Shaping a nanobody against ComFB

Our target is the late competence development protein ComFB from Chromatiaceae, possibly a single domain of it: MLSSIGNYFERLVMERIHGVLGENGSEFDTTYIEDLACVALNYLPPRYVRHAVDLASHLSDSDHRNMREEVSDAVNFAIATTQRRQGARDENLE

Our starting binder is this nanobody: QVQLVESGGGLVQAGGSLRLSCAASGSLSNANAAGWYRQAPGKQRELVAAISRLGFIAYADSVKGRFTLSRDNAKNTVYLQMNSLKPEDTAVYYCNVIDYTEYWGQGTQVTVSS

The site is mostly helical. It includes the target's Arg16, Tyr43 and a stretch from Glu69 to Thr81, which leads into a loop carrying Gln83 and Arg84. The nanobody sets CDR2 against Tyr43, Asp73 and Phe77, CDR3 against Arg16, Asn76, Ile79 and Ala80, and its framework against Thr81 and the loop. Numbering is sequential along each chain and follows no antibody scheme.

Every structure here, and every verdict on binding, is computed rather than measured. Each candidate is built on the baseline, the best design so far, and compared with it.

We begin in CDR3, with valine in place of Asp99. Predicted affinity falls sharply. The aspartate's backbone hydrogen-bonds to the target's Arg16, while the mutant finds no reliable binding position. Valine could offer the same backbone bond, so the aspartate may matter through loop shape or its charge near the arginine.

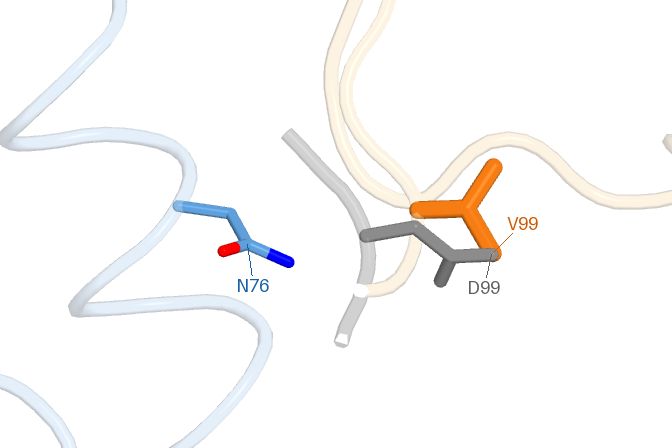
Valine in place of Asp99 beside the target's Asn76, with the old side chain gray, the new one orange and the target blue. Each close-up shows one of several predicted models, with close polar atoms joined by dashes; the text counts only contacts that most of the models share.

Next come threonine in place of Ser52 and isoleucine in place of Asp99, and predicted affinity drops steeply. Ser52, in CDR2, rests against the target's Phe77, but the new complex is too uncertain to read. Losing Asp99 could be explanation enough, so we learn little about threonine.

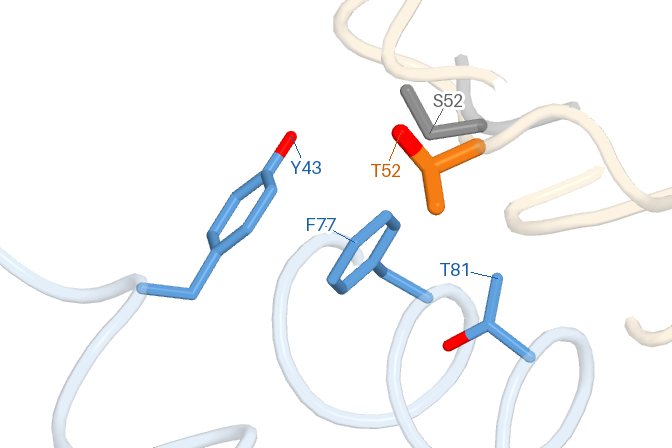
Threonine in place of Ser52, overlaid on the earlier pose, with the target's Tyr43, Phe77 and Thr81.

With methionine in place of Asp99 and aspartate in place of Tyr100, predicted affinity is far lower. Both original residues bond to the target's Arg16 through their backbones, and no dependable pose remains. An acid one position along evidently does not rescue this combination.

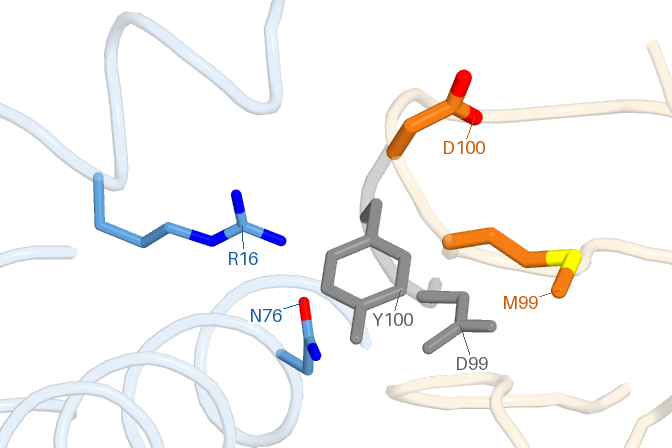
Methionine in place of Asp99 and aspartate in place of Tyr100, with the target's Arg16 and Asn76.

Threonine in place of Ala50 brings a large fall in predicted affinity. This CDR2 alanine lies against the target's Ala80 and Thr81, and the mutant cannot be placed with confidence. Perhaps a hydroxyl is costly to bury in that snug contact.

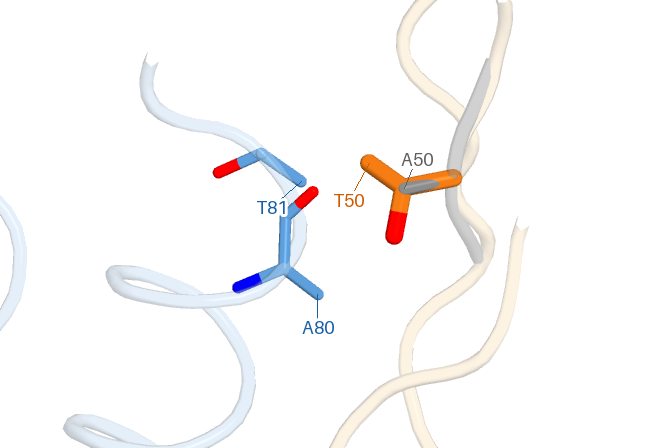
Threonine in place of Ala50, overlaid on the earlier pose, with the target's Ala80 and Thr81.

Now take valine in place of Ser52 with serine in place of Asp99. Predicted affinity falls a long way. Without a settled pose, we cannot follow the old contacts with the target's Phe77 and Arg16. Even a small polar replacement for Asp99 fares poorly, though valine may share the blame.

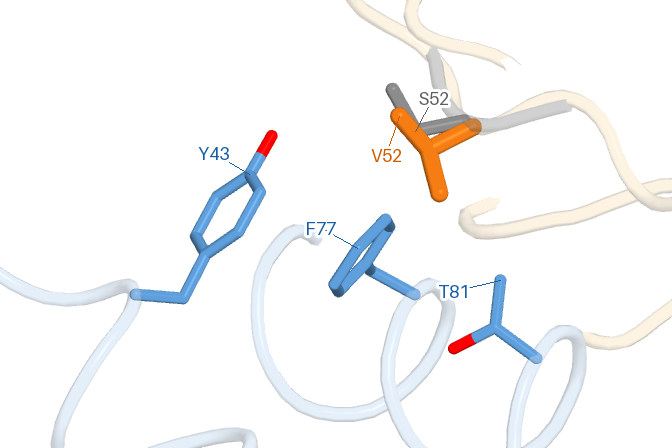
Valine in place of Ser52, overlaid on the earlier pose, with the target's Tyr43, Phe77 and Thr81.

Isoleucine in place of Thr101 leaves predicted affinity about level. The threonine, in CDR3, only grazes the target's Val20, and isoleucine grazes Gly19 as well. Added hydrophobicity probably earns little where so little is buried. The starting design remains the baseline.

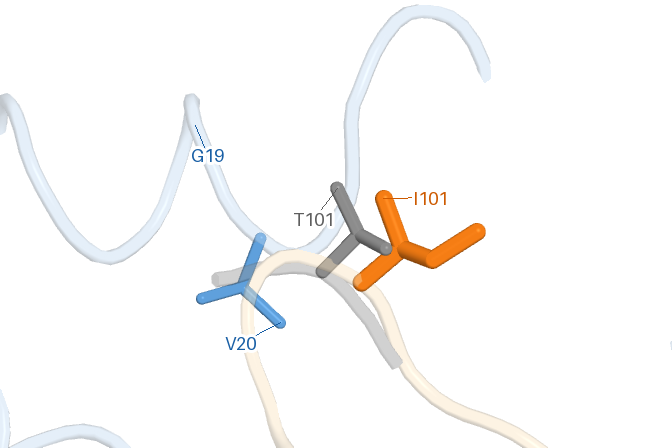
Isoleucine in place of Thr101, with the target's Gly19 and Val20.

For glutamate in place of Ser52 with valine in place of Ile98, predicted affinity falls heavily. Ser52 meets the target's Phe77, while Ile98 covers Asn76, Ile79 and Ala80 and makes a backbone bond to Asn76. The mutant has no trustworthy pose. A charge beside an aromatic ring is a plausible liability, but the pair cannot separate the causes.

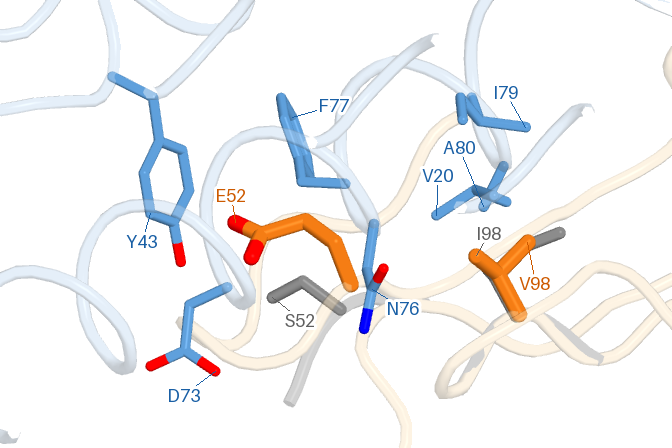
Glutamate in place of Ser52 and valine in place of Ile98, overlaid on the earlier pose, with target residues including Asn76, Phe77 and Ile79.

The next candidate has arginine in place of Leu54 and glutamate in place of Tyr100. Predicted affinity rises. In CDR2, leucine hardly reaches the target's Tyr43, whereas arginine lies against it and forms a salt bridge with Asp73. In CDR3, glutamate trades the tyrosine's backbone bond to Arg16 for a salt bridge. Each new charge meets its opposite, so either or both may help. This pair enters the baseline.

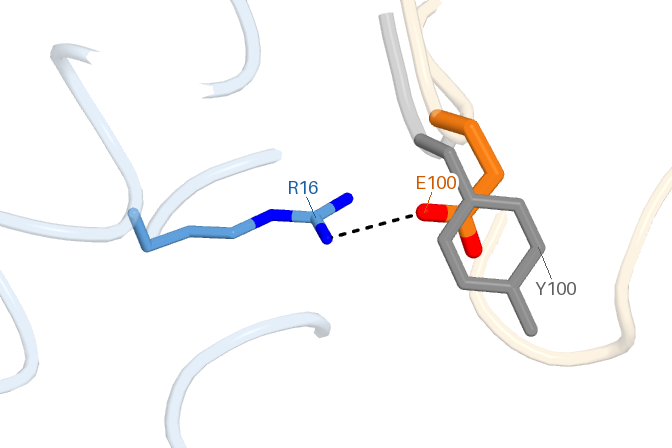
Glutamate in place of Tyr100, with the target's Arg16.

With phenylalanine in place of Ile51 and asparagine in place of Arg54, predicted affinity sinks far below that baseline. Ile51 only brushes the target's Phe77, while Arg54 holds Tyr43 and Asp73, and the mutant's placement is uncertain. Asparagine cannot form the salt bridge, and phenylalanine may disturb the base of CDR2.

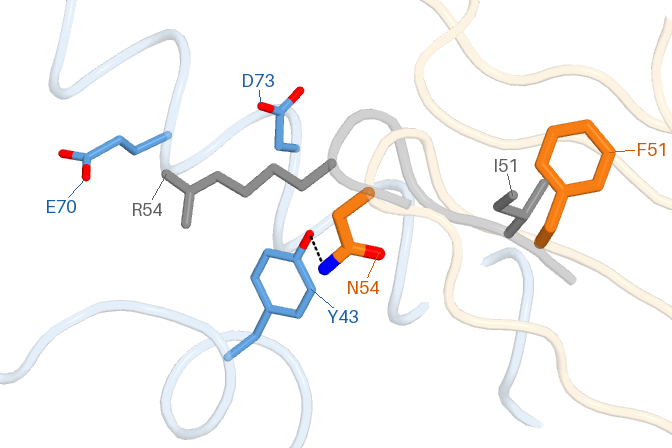
Phenylalanine in place of Ile51 and asparagine in place of Arg54, with the target's Tyr43, Glu70 and Asp73.

Valine in place of Ile98, this time alone, raises predicted affinity. It covers the same target residues, Asn76, Ile79 and Ala80. Elsewhere, the binder's Arg53 gains a backbone bond to Asp73, while Tyr37 loses its bond to Thr82, Leu47 its bond to Gln83, and Ala50 its contact with Thr81. These changes do not clearly explain the gain. They come with a lesson, though: the earlier pairing probably suffered from Glu52, allowing for the different baseline. We keep Val98.

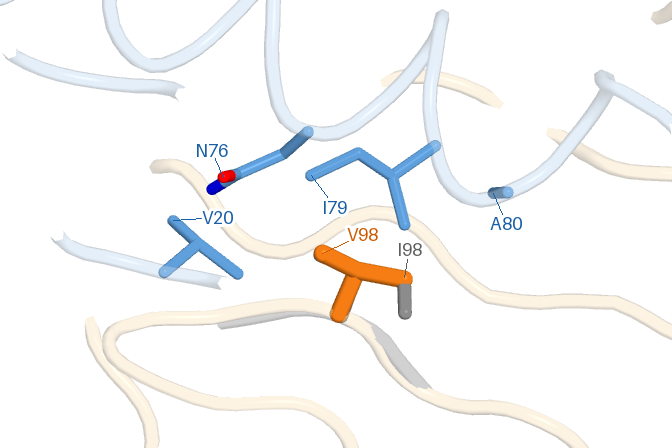
Valine in place of Ile98, with the target's Val20, Asn76, Ile79 and Ala80.

When we put arginine in place of Asn96, predicted affinity falls. This CDR3 asparagine now scarcely meets the target's Ala80. Arginine presses against Ile79 and Ala80 and bonds to the Ile79 backbone, and the binder's Asp99 gains a backbone bond to Asn76. However, the binder's Ala31 and Arg53 lose their backbone bonds to Asn76 and Asp73. The long side chain may buy local contact by unseating the other loops.

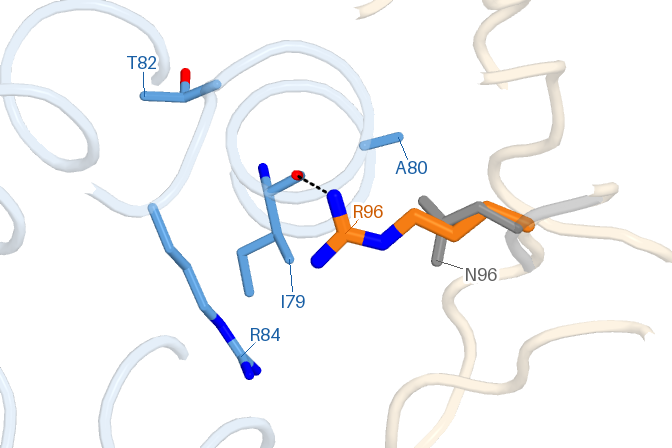
Arginine in place of Asn96, with the target's Ile79, Ala80, Thr82 and Arg84.

Asparagine in place of Ala31, together with arginine in place of Phe56, barely moves predicted affinity. In CDR1, asparagine preserves alanine's contact with the target's Ser72 and backbone bond to Asn76. In CDR2, arginine keeps the contact with Tyr43 and adds Phe77, while the binder's Glu102 picks up Ile79. The extra contacts bring no clear benefit, and the baseline stands.

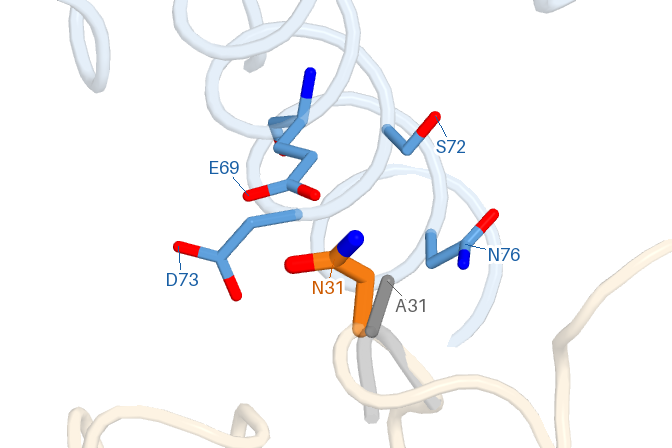
Asparagine in place of Ala31, with the target's Glu69, Ser72, Asp73 and Asn76.

Then we have leucine in place of Arg54 and glutamine in place of Val98, and predicted affinity plunges. No convincing pose survives. Leucine gives up arginine's hydrogen bond to the target's Tyr43 and salt bridge to Asp73, while glutamine brings a polar group toward Ile79 and Ala80. Since the starting design docks with Leu54, glutamine is a reasonable suspect.

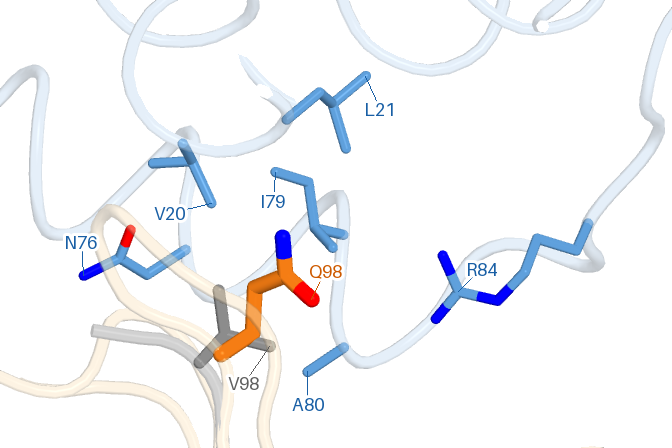
Glutamine in place of Val98, overlaid on the earlier pose, with target residues including Asn76, Ile79 and Ala80.

Phenylalanine in place of both Arg53 and Arg54 lowers predicted affinity greatly. Both arginines engage the target's Asp73, and Arg54 also holds Tyr43, but the mutant has no well-defined placement. Two bulky, uncharged rings are probably poor partners for this acidic patch.

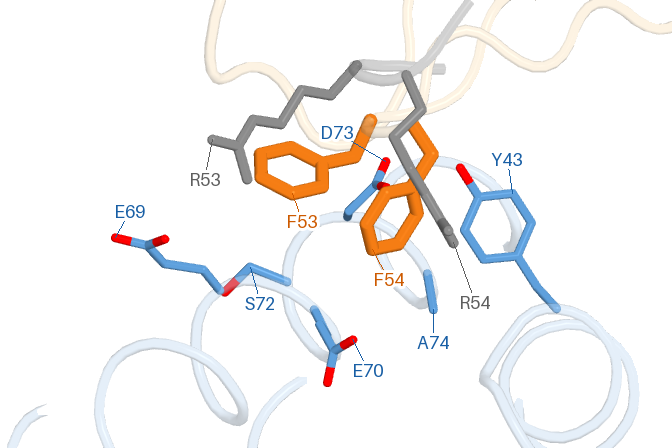
Phenylalanine in place of Arg53 and Arg54, overlaid on the earlier pose, with target residues including Tyr43, Glu69, Glu70 and Asp73.

With glycine in place of Asn32 and valine in place of Ala50, predicted affinity holds roughly steady. Glycine loses a faint CDR1 contact with the target's Asn76, while valine extends alanine's contact with Ala80 to Phe77 and Thr81. The binder's Tyr37 gains contact with Gln83, Arg53 a salt bridge to Asp73, and Glu100 a backbone bond to Asn76, but Ala31, Arg53 and Asp99 lose backbone bonds. Valine is about threonine's size, so polarity may explain the earlier result at position 50, although the backgrounds differ. Neither mutation is retained.

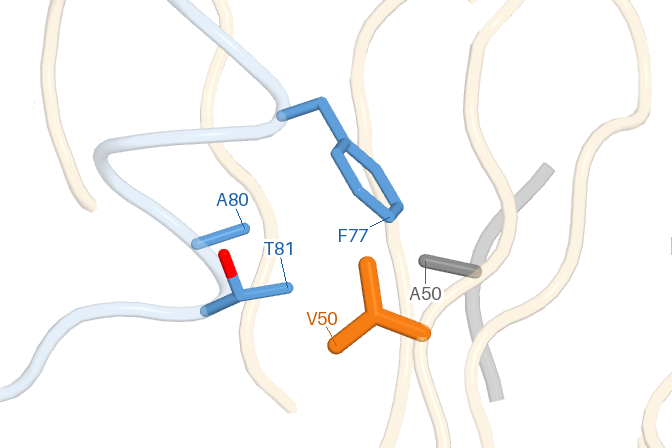
Valine in place of Ala50, with the target's Phe77, Ala80 and Thr81.

Asparagine in place of Ala31 returns, now with glycine in place of Arg53, and predicted affinity rises. Asparagine keeps the contact with the target's Ser72 and the backbone bond to Asn76, and also reaches Asp73. Glycine gives up arginine's packing against Asp73 but preserves the backbone bond. Removing that side chain may make room for asparagine or relax the turn, though neither mutation is tested alone. Both join the baseline.

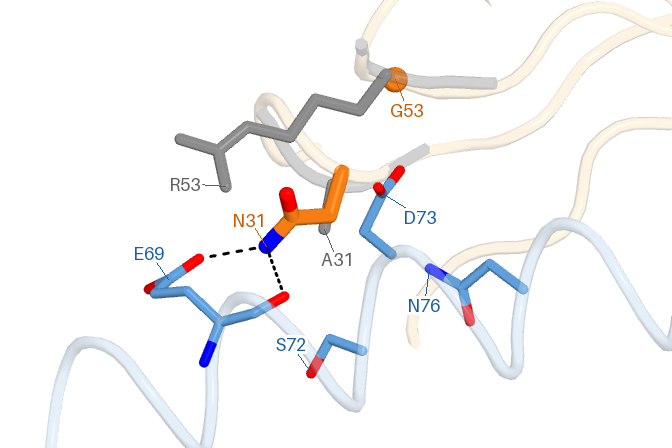
Asparagine in place of Ala31 and glycine in place of Arg53, with the target's Glu69, Ser72, Asp73 and Asn76.

That design is the best overall. It carries Asn31, Gly53, Arg54, Val98 and Glu100, with a confidently modelled interface and predicted affinity far above the start.

Here is its sequence: QVQLVESGGGLVQAGGSLRLSCAASGSLSNNNAAGWYRQAPGKQRELVAAISGRGFIAYADSVKGRFTLSRDNAKNTVYLQMNSLKPEDTAVYYCNVVDETEYWGQGTQVTVSS

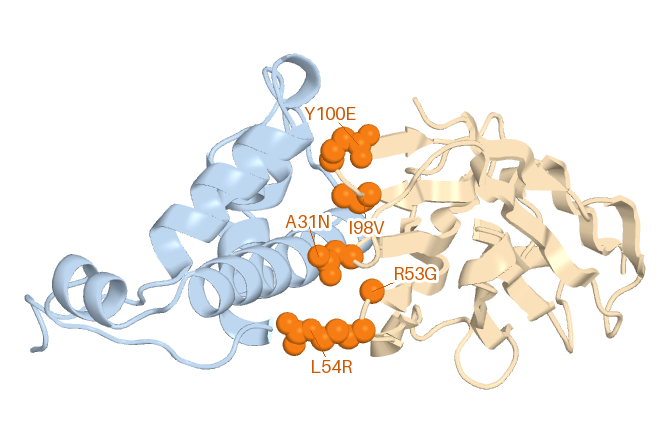
The final complex, with the target pale blue, the binder pale orange and side chains that differ from the start as orange spheres.

So what does ComFB want? Around its Tyr43, Asp73 and Phe77, the predictions favor a binder with arginine at 54 for the salt bridge, and Ser52 and Phe56 against the aromatic rings. They favor Gly53 and Asn31 together, making backbone bonds to the target's Asp73 and Asn76. Over the target's Ile79 and Ala80, compact nonpolar side chains do well: valine at 98 and alanine at 50.

The binder's Asp99 is best kept for the contact with Arg16, and Glu102 pairs with Arg84. Glu100 arrives with a gain, but its salt bridge is not among the final contacts, so its role is less certain. In the framework, Tyr37, Arg45 and Leu47 hold the target's Ala80, Gln83 and Thr81, respectively.

The predictions discourage replacing the binder's Asp99, or putting threonine at 50 or arginine at 96. On evidence from paired mutations, they also caution against changing Ser52, removing Arg54, placing glutamine at 98 or putting aromatic rings at both 53 and 54. Throughout, they favor matched charges and a close fit over simply adding contacts.